Nanobody designs against a Pasteurella CDI immunity protein

A loop tryptophan flanked by aspartates was the most distinctive residue of the site, which also took in helical glutamates, a basic loop and a partly hydrophobic strand surface. The target was a CDI immunity protein domain-containing protein from Pasteurella, possibly a single domain of it, and the binder was a 121-residue nanobody. All structures and binding effects described here were computed, not measured.

Target sequence: MKYLYELKNNFENKKAFDLYYALKEILKEKRMSFNEIIFEFSQGLSVISGAYTILLDEDWDTPSDYGTVEIYIGETSTILDIETYVLLVESVCENYLNYHPEDKERIDKYIDKINERYAEFFDK

Starting nanobody: EVQLVESGGGTVQPGGSLRLSCEVSGTIRRIFFMGWDRQAPGKQRELVATINTFGSTYYADSVKGRFAISRDKDKNTVYLEMNNLKPEDTAVYYCDVTVLLRGGRLVTQSWGQGTQVTVSS

A model of the two together, with the target as the first chain:
């Protein structure tokens, strides 16, 4: 997971660091691949590992604040803005492709879907 | 809530085979993982196998190549085919699900009552 560890400093604020840490622990568990995780993100679907959850909008029973991502560590949550989440995920995907260029077509499709899903948060 | 109904345990000789099954039901919004844990007397519970929503499977090193996990999406049922069983496989085997319940935001792990597998020489 060098592609993630190399970007640790990009997650410097508390909320962004919780995203980094959750993503790190989910990948360490090896029950989901990086491609599977980014596919779920492209569908607005949550990913989990043990006590760590990155909860996204399609997994909510009722609509809530559409502009946020919730990161659970146990029962404690951190709220991250969707713009920051998207930019960080794109950065990780770009670095991942430096180590795994064979996945480029698939990951690029998922990034396109992520950008489409959250486009309103980047436009006026 | 989550309801788990496990079956298929028993006593076999070394080298034998068993098939475990677990039917999952309840007020579930999404199932993230289905799988099997085991616990031998006096030992900690350990993960045996999981299957994710993509059908990707993950196994403990001690069972890899001998056990096979599968699922039936139509029935929310998970299976564990256990082949070439060894005395060290003797344990209570628990169905293990990781789910998001309806009306909640917390991911919950639930275990069944367990089914005994005994491998005796």
């Amino acid at each position: 997971m060098k592609y993630l560890y190399e970007l640790k400093n990009n997650f410097e604020n508390k909320k962004a660091f919780d995203l980094y840490y959750a993503l790190k622990e989910i990948l360490k568990e090896k029950r989901m691949s990086f491609n599977e995780i980014i596919f779920e993100f492209s569908q607005g679907l949550s990913v989990i590992s043990g006590a760590y959850t990155i909860l996204l909008d399609e997994d909510w029973d009722t609509p809530s604040d559409y502009g946020t991502v919730e990161i659970y560590i146990g029962e404690t949550s951190t709220i991250l803005d969707i713009e920051t989440y998207v930019l960080l995920v794109e950065s990780v995907c770009e670095n991942y492709l430096n180590y795994h260029p064979e996945d480029k077509e698939r990951i690029d499709k998922y990034i396109d879907k992520i950008n489409e899903r959250y486009a309103e948060f980047f436009d006026k | 809530e989550v309801q788990l109904v496990e079956s298929g345990g028993g006593t076999v000789q070394p080298g034998g085979s068993l098939r475990l099954s677990c039917e999952v039901s309840g007020t579930i919004r999404r199932i993230f993982f289905m799988g099997w844990d085991r616990q031998a007397p006096g030992k900690q519970r350990e993960l045996v196998a999981t299957i994710n929503t993509f059908g990707s499977t993950y196994y403990a090193d001690s069972v890899k190549g001998r056990f096979a996990i599968s699922r039936d999406k139509d029935k929310n049922t998970v299976y564990l085919e256990m082949n070439n069983l060894k005395p060290e496989d003797t344990a209570v085997y628990y169905c293990d699900v990781t789910v998001l319940l309806r009306g909640g935001r917390l991911v919950t792990q639930s275990w069944g009552q367990g089914t005994q597998v005994t491998v005796s020489s």

Residues are numbered sequentially along each chain, not by an antibody scheme. In the starting model, the binder's CDR1 reached the acidic stretch around target Trp60, its CDR2 met target Arg31 and the helix bearing Glu36, and its CDR3 lay across the strands.

Design 1. The binder substitutions Ser56→Asn/Tyr58→Val/Arg102→Lys were predicted to weaken binding greatly. Ser56 in CDR2 had hydrogen-bonded to target Glu36, while nearby Tyr58 only grazed target Lys30 and Arg102 in CDR3 only grazed target Asp61. The variant could not be placed reliably on the target, so its new contacts were unknown. A longer side chain at position 56 may have spoiled the hydrogen bond, but no substitution could be singled out. The starting design remained the running best.

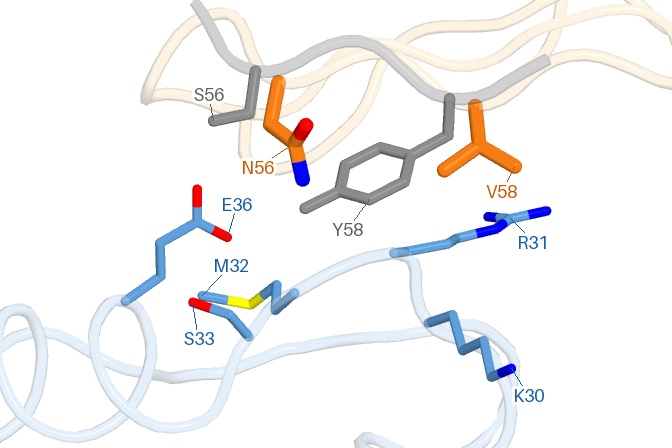
Ser56→Asn and Tyr58→Val near target Lys30, Arg31 and Glu36, with old side chains in gray, new ones in orange and target residues in blue. These views use one predicted model apiece and draw its polar contacts as dashes; the text goes by what most predictions agree on, which may be fewer bonds.

Design 2. Val107→Pro, in the binder's CDR3, was predicted to strengthen binding greatly. Valine had rested against target Ile48 and Thr53 on the strands, whereas proline touched Ile48 alone in this model. Binder Arg29 also lost its hydrogen bond to the target Asp59 backbone, and binder Leu106 left target Glu75. The contacts therefore did not explain the gain. Proline restricts the backbone, and it may have held CDR3 in a suitable shape while still offering a nonpolar surface to Ile48. This became the running best.

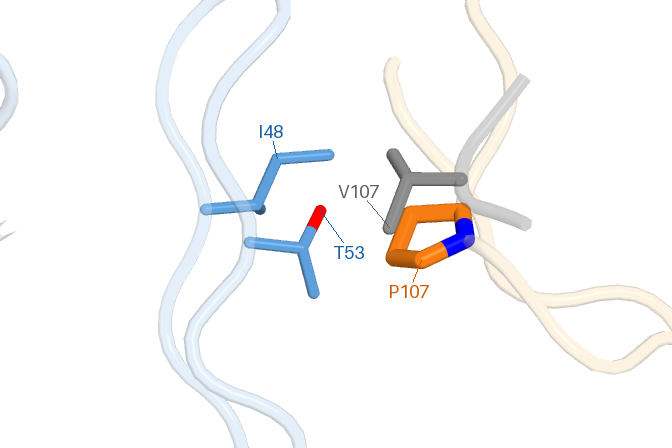
Val107→Pro beside target Ile48 and Thr53.

Design 3. Phe54→Ile in CDR2 was predicted to weaken binding. Both side chains lay against Glu36, Phe39 and Glu40 on the target helix. The variant even gained hydrogen bonds elsewhere, from binder Arg29 to the target Asp59 backbone and from binder Thr53 to target Glu40. A flat ring probably covered Phe39 and the glutamate stems better than a smaller, branched side chain could. Phe54 was retained.

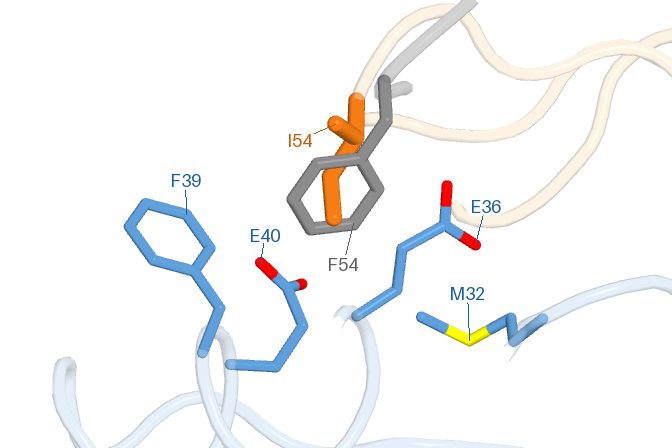
Phe54→Ile with target Met32, Glu36, Phe39 and Glu40.

Design 4. With Phe33→Tyr in CDR1, predicted binding was essentially unchanged. Tyrosine kept the phenylalanine's packing against target Arg31, Met32 and Ile48, and added a hydrogen bond to the Ile48 backbone. That bond may only have repaid the cost of taking the hydroxyl out of water. The running best kept Phe33.

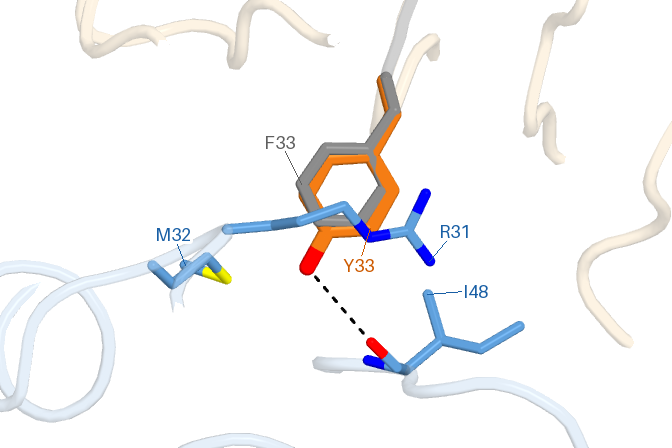
Phe33→Tyr among target Arg31, Met32 and Ile48.

Design 5. Phe33→Gln was predicted to weaken binding severely. The ring had nestled among target Met32, Ile48 and the long side chain of Arg31, and with glutamine no dependable arrangement of the complex emerged. Since tyrosine had been tolerated, the likely need here was a broad aromatic surface, which a flexible polar amide could not supply. The substitution was discarded.

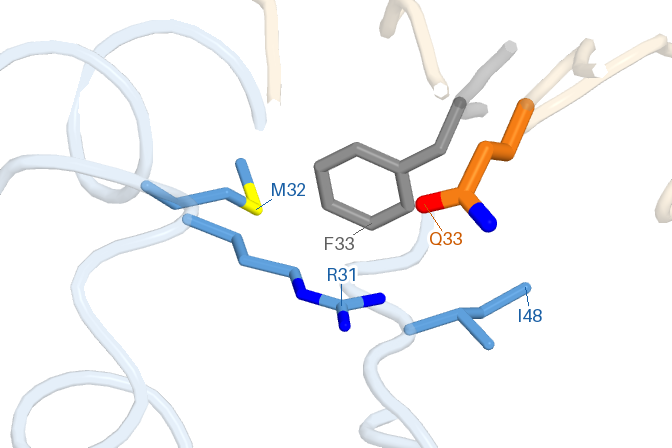
Phe33→Gln with target Arg31, Met32 and Ile48.

Design 6. For Phe54→Tyr, the prediction was weaker binding. Tyrosine still covered target Glu36, Phe39 and Glu40 and formed a new hydrogen bond to Glu40, but binder Phe32 lost its contact with target Ser46. The hydroxyl may have shifted the binder a little, or been costly to bury. Together with the isoleucine result, this suggested that the helix preferred an unsubstituted ring, and Phe54 stayed.

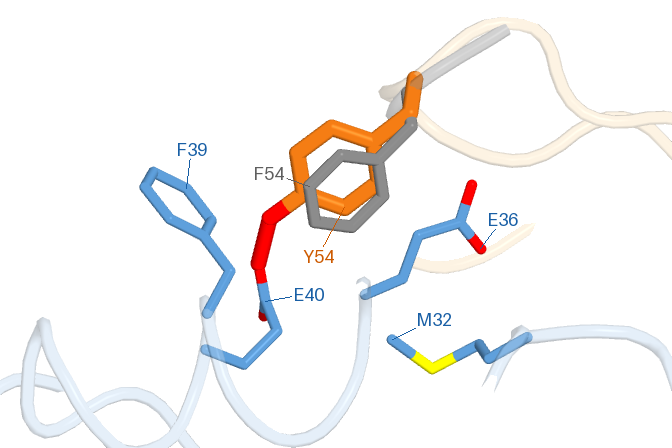
Phe54→Tyr beside target Glu36, Phe39 and Glu40.

Design 7. Arg29→Lys/Thr53→Ser/Thr57→Ala was predicted to strengthen binding. Arg29 in CDR1 had formed a salt bridge with target Asp61, packed against Asp59 and Asp61, and hydrogen-bonded to the backbone of Glu58 and Trp60. Lysine kept a positive charge near this acidic stretch but only skimmed it in this model. In CDR2, neither threonine had made a lasting contact; Ser53 now brushed target Glu40, and Ala57 stayed clear of the target. The contacts gave no reason for the improvement, and no one substitution could be credited. All three entered the running best.

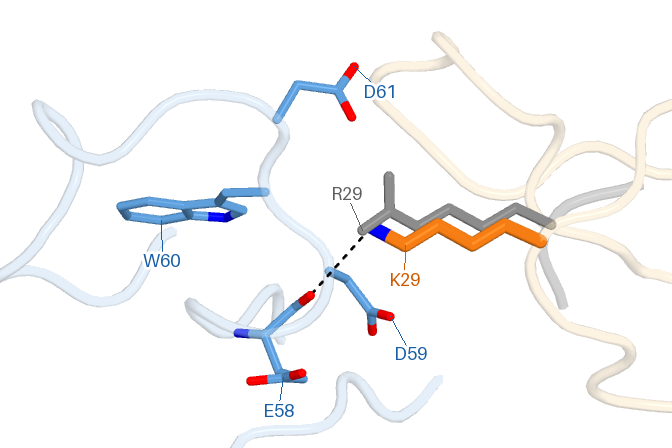
Arg29→Lys beside target Glu58, Asp59, Trp60 and Asp61.

Design 8. Pro107→Ala was predicted to weaken binding. In the model of the running best, proline touched both Ile48 and Thr53 of the target, while alanine reached only Ile48. Binder Phe32 also came away from target Ser46, and binder Tyr58 from target Arg31. With both valine and alanine faring worse than proline, backbone restraint seemed a better explanation than side-chain size alone. Pro107 was kept.

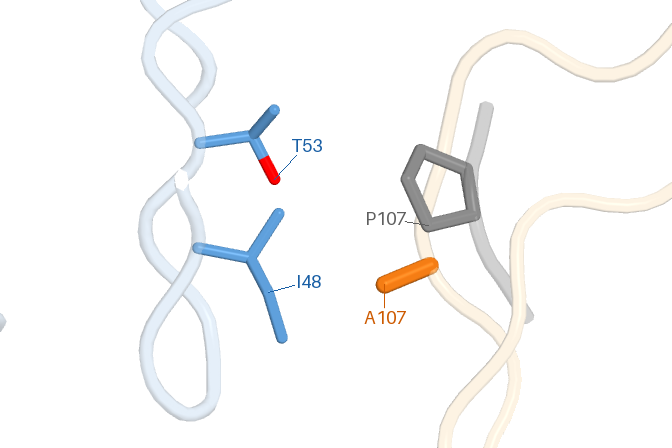
Pro107→Ala next to target Ile48 and Thr53.

Design 9. Tyr58→Leu, in CDR2, was predicted to strengthen binding. By this stage the tyrosine had been lying against target Lys30 and Arg31, whereas leucine made only glancing contact with them and with Glu29. Less contact thus accompanied a better result. One possible reading was that the bulky ring had crowded this edge of the site and that leucine let the rest of the binder settle. The running best now carried Leu58.

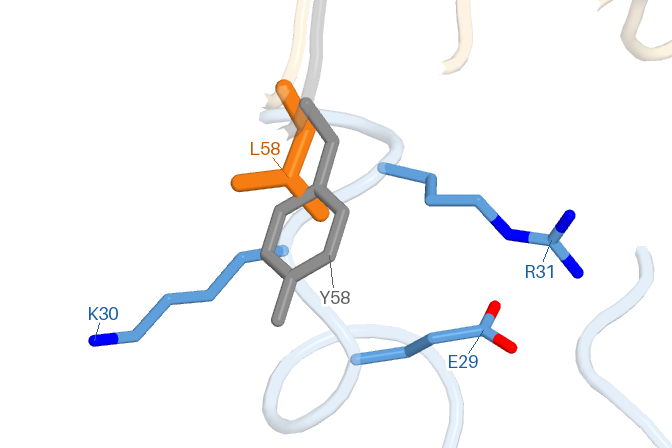
Tyr58→Leu near target Glu29, Lys30 and Arg31.

Design 10. The combination Thr50→Pro/Asn52→Gly/Pro107→Ile was predicted to weaken binding sharply. In CDR2, Thr50 had packed against target Arg31, and Asn52 had linked the Arg31 backbone to Glu36 through hydrogen bonds. Pro107 had sat on target Ile48. The modelling gave no trustworthy complex for the variant. Glycine could not supply the amide's bonds, proline may have distorted the strand leading into CDR2, and isoleucine would have lifted the restraint on CDR3. Their shares could not be separated, and none was carried forward.

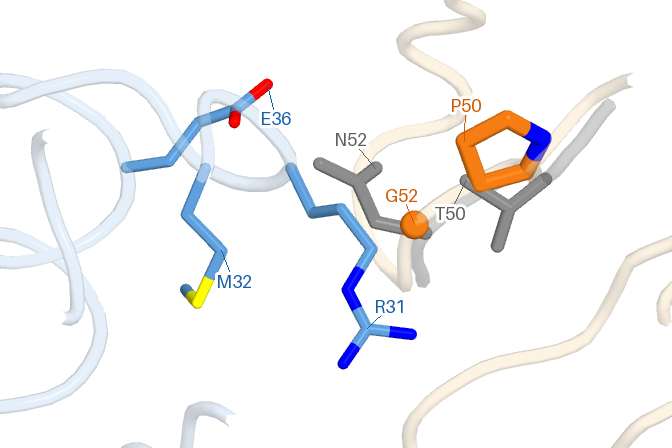
Thr50→Pro and Asn52→Gly near target Arg31, Met32 and Glu36, with the variant overlaid on the earlier design's pose.

Design 11. Weaker binding was predicted for Leu58→Phe. Where leucine had hardly met the target, phenylalanine pressed on Lys30 and Arg31 much as tyrosine had, and binder Leu106 lost its packing against target Thr53. Both aromatic residues had now fared worse than leucine, which pointed to the ring rather than the tyrosine hydroxyl as the drawback. Leu58 remained.

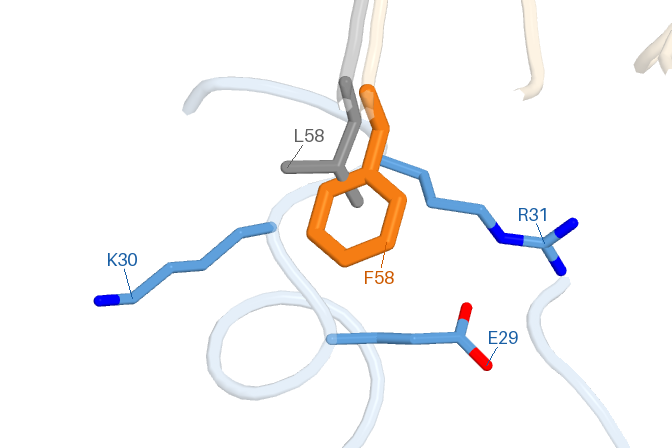
Leu58→Phe near target Glu29, Lys30 and Arg31.

Design 12. The reversion Lys29→Arg left predicted binding about the same. In the current running best, lysine was well engaged, with a salt bridge to target Asp61, packing against Asp59 and hydrogen bonds to the backbone of Asp59 and Trp60. Arginine did likewise and also reached the Glu58 backbone. Either long, positive side chain appeared to suit the acidic stretch, so lysine was unlikely to have driven the gain in design 7 by itself. Lys29 was left in place.

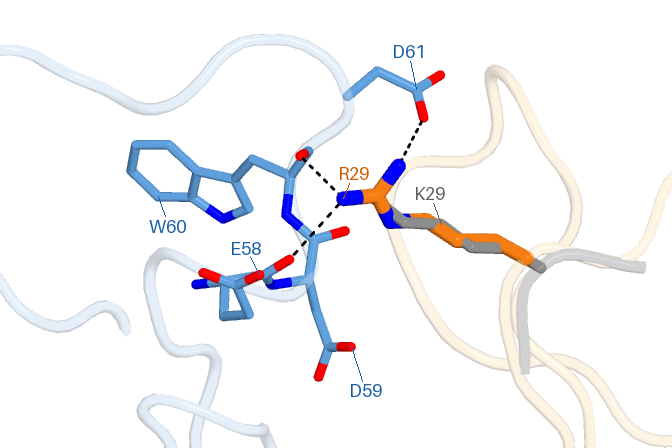
Lys29→Arg beside target Glu58, Asp59, Trp60 and Asp61.

Design 13. Arg105→Phe in CDR3 made no clear difference to predicted binding. Arginine had formed a salt bridge with target Glu70 and a hydrogen bond to Tyr72. Phenylalanine gave these up and packed against target Leu55 and Tyr72 instead. This strand surface offered both charged and nonpolar partners, and the two kinds of contact seemed to be of similar worth. The running best kept Arg105.

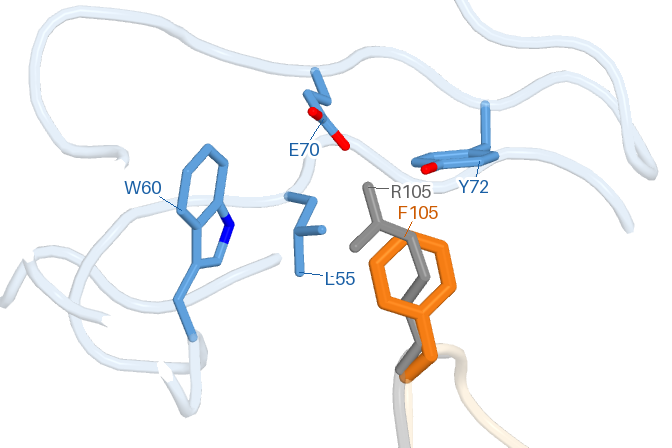
Arg105→Phe with target Leu55, Trp60, Glu70 and Tyr72.

Design 14. Lys29→Arg/Asn52→Asp/Ser53→Asp was predicted to weaken binding greatly. Lys29 had held the target's acidic stretch, Asn52 had bonded to target Glu36 and the Arg31 backbone, and Ser53 had just reached target Glu40. No credible placement was found for the variant. Because Lys29→Arg alone had been neutral, suspicion fell on the aspartates. Both would bring negative charge toward the helix glutamates, and Asp52 would lack the amide's hydrogen-bond donor. The running best was unchanged.

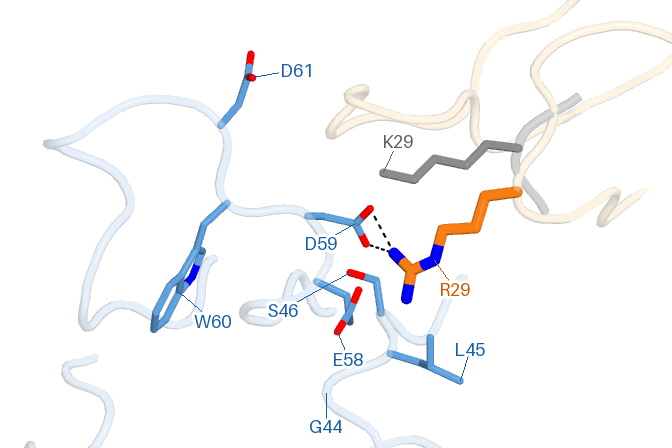
Lys29→Arg with target Leu45, Ser46 and the stretch from Glu58 to Asp61.

Design 15. Phe33→Thr/Asn52→Asp/Arg102→Leu was predicted to weaken binding markedly. Phe33 had packed against target Arg31 and Met32, Asn52 had bonded to target Glu36 and the Arg31 backbone, and Arg102 had made only fleeting contact with target Asp61. The position of this variant on the target was too uncertain to give new contacts. Removing the ring echoed design 5, and placing an acid beside Glu36 echoed design 14, although neither effect was isolated here. These substitutions were dropped.

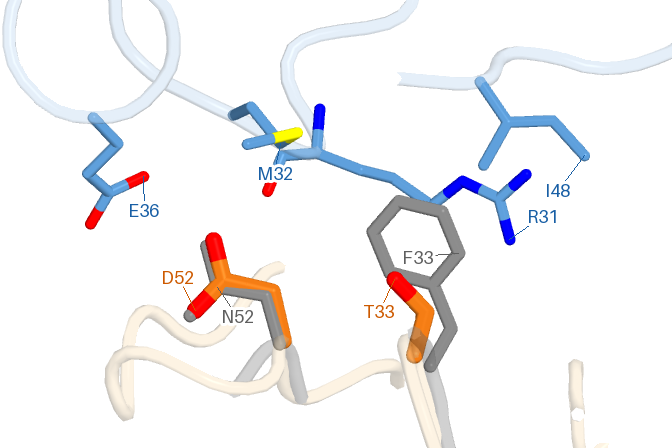
Phe33→Thr and Asn52→Asp near target Arg31, Met32, Glu36 and Ile48, with the variant overlaid on the earlier design's pose.

The best design overall was design 9, which differed from the start by Arg29→Lys/Thr53→Ser/Thr57→Ala/Tyr58→Leu/Val107→Pro. It was predicted to bind far more strongly than the starting nanobody, and its interface was modelled with confidence.

Final nanobody: EVQLVESGGGTVQPGGSLRLSCEVSGTIKRIFFMGWDRQAPGKQRELVATINSFGSALYADSVKGRFAISRDKDKNTVYLEMNNLKPEDTAVYYCDVTVLLRGGRLPTQSWGQGTQVTVSS

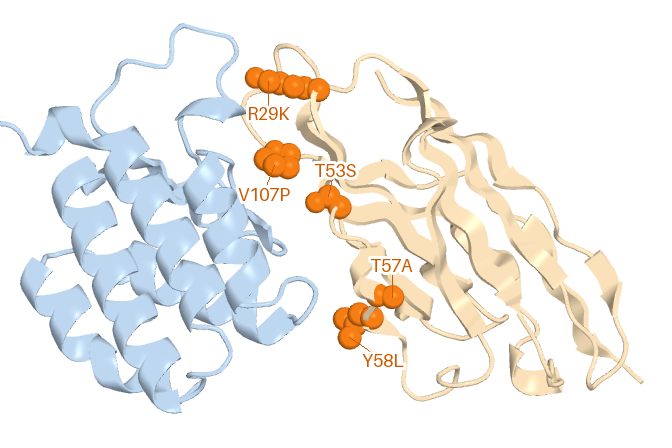
The whole final complex, with the target in pale blue, the binder in pale orange and side chains that differ from the start as orange spheres.

The predictions favored a binder that met the target's acidic stretch with positive charge. Lysine or arginine served at binder position 29, opposite target Asp61. Binder Arg30, which was never varied, formed salt bridges with target Glu40 and Asp59. Aromatic rings were favored at position 33, where phenylalanine or tyrosine lay against target Arg31 and Met32, and at position 54, where phenylalanine outdid tyrosine and isoleucine on the helix around target Phe39. Neutral hydrogen-bond donors, Asn52 and Ser56, faced target Glu36, though these were only ever changed in combination.

In CDR3, the predictions favored proline at position 107 over target Ile48 and accepted either arginine or phenylalanine at position 105 beside target Tyr72. At position 58, they preferred leucine to an aromatic ring. They argued against losing the ring at position 33 and, less directly, against acidic residues at positions 52 and 53. An added hydrogen bond or closer packing was not, on its own, a sign of stronger predicted binding.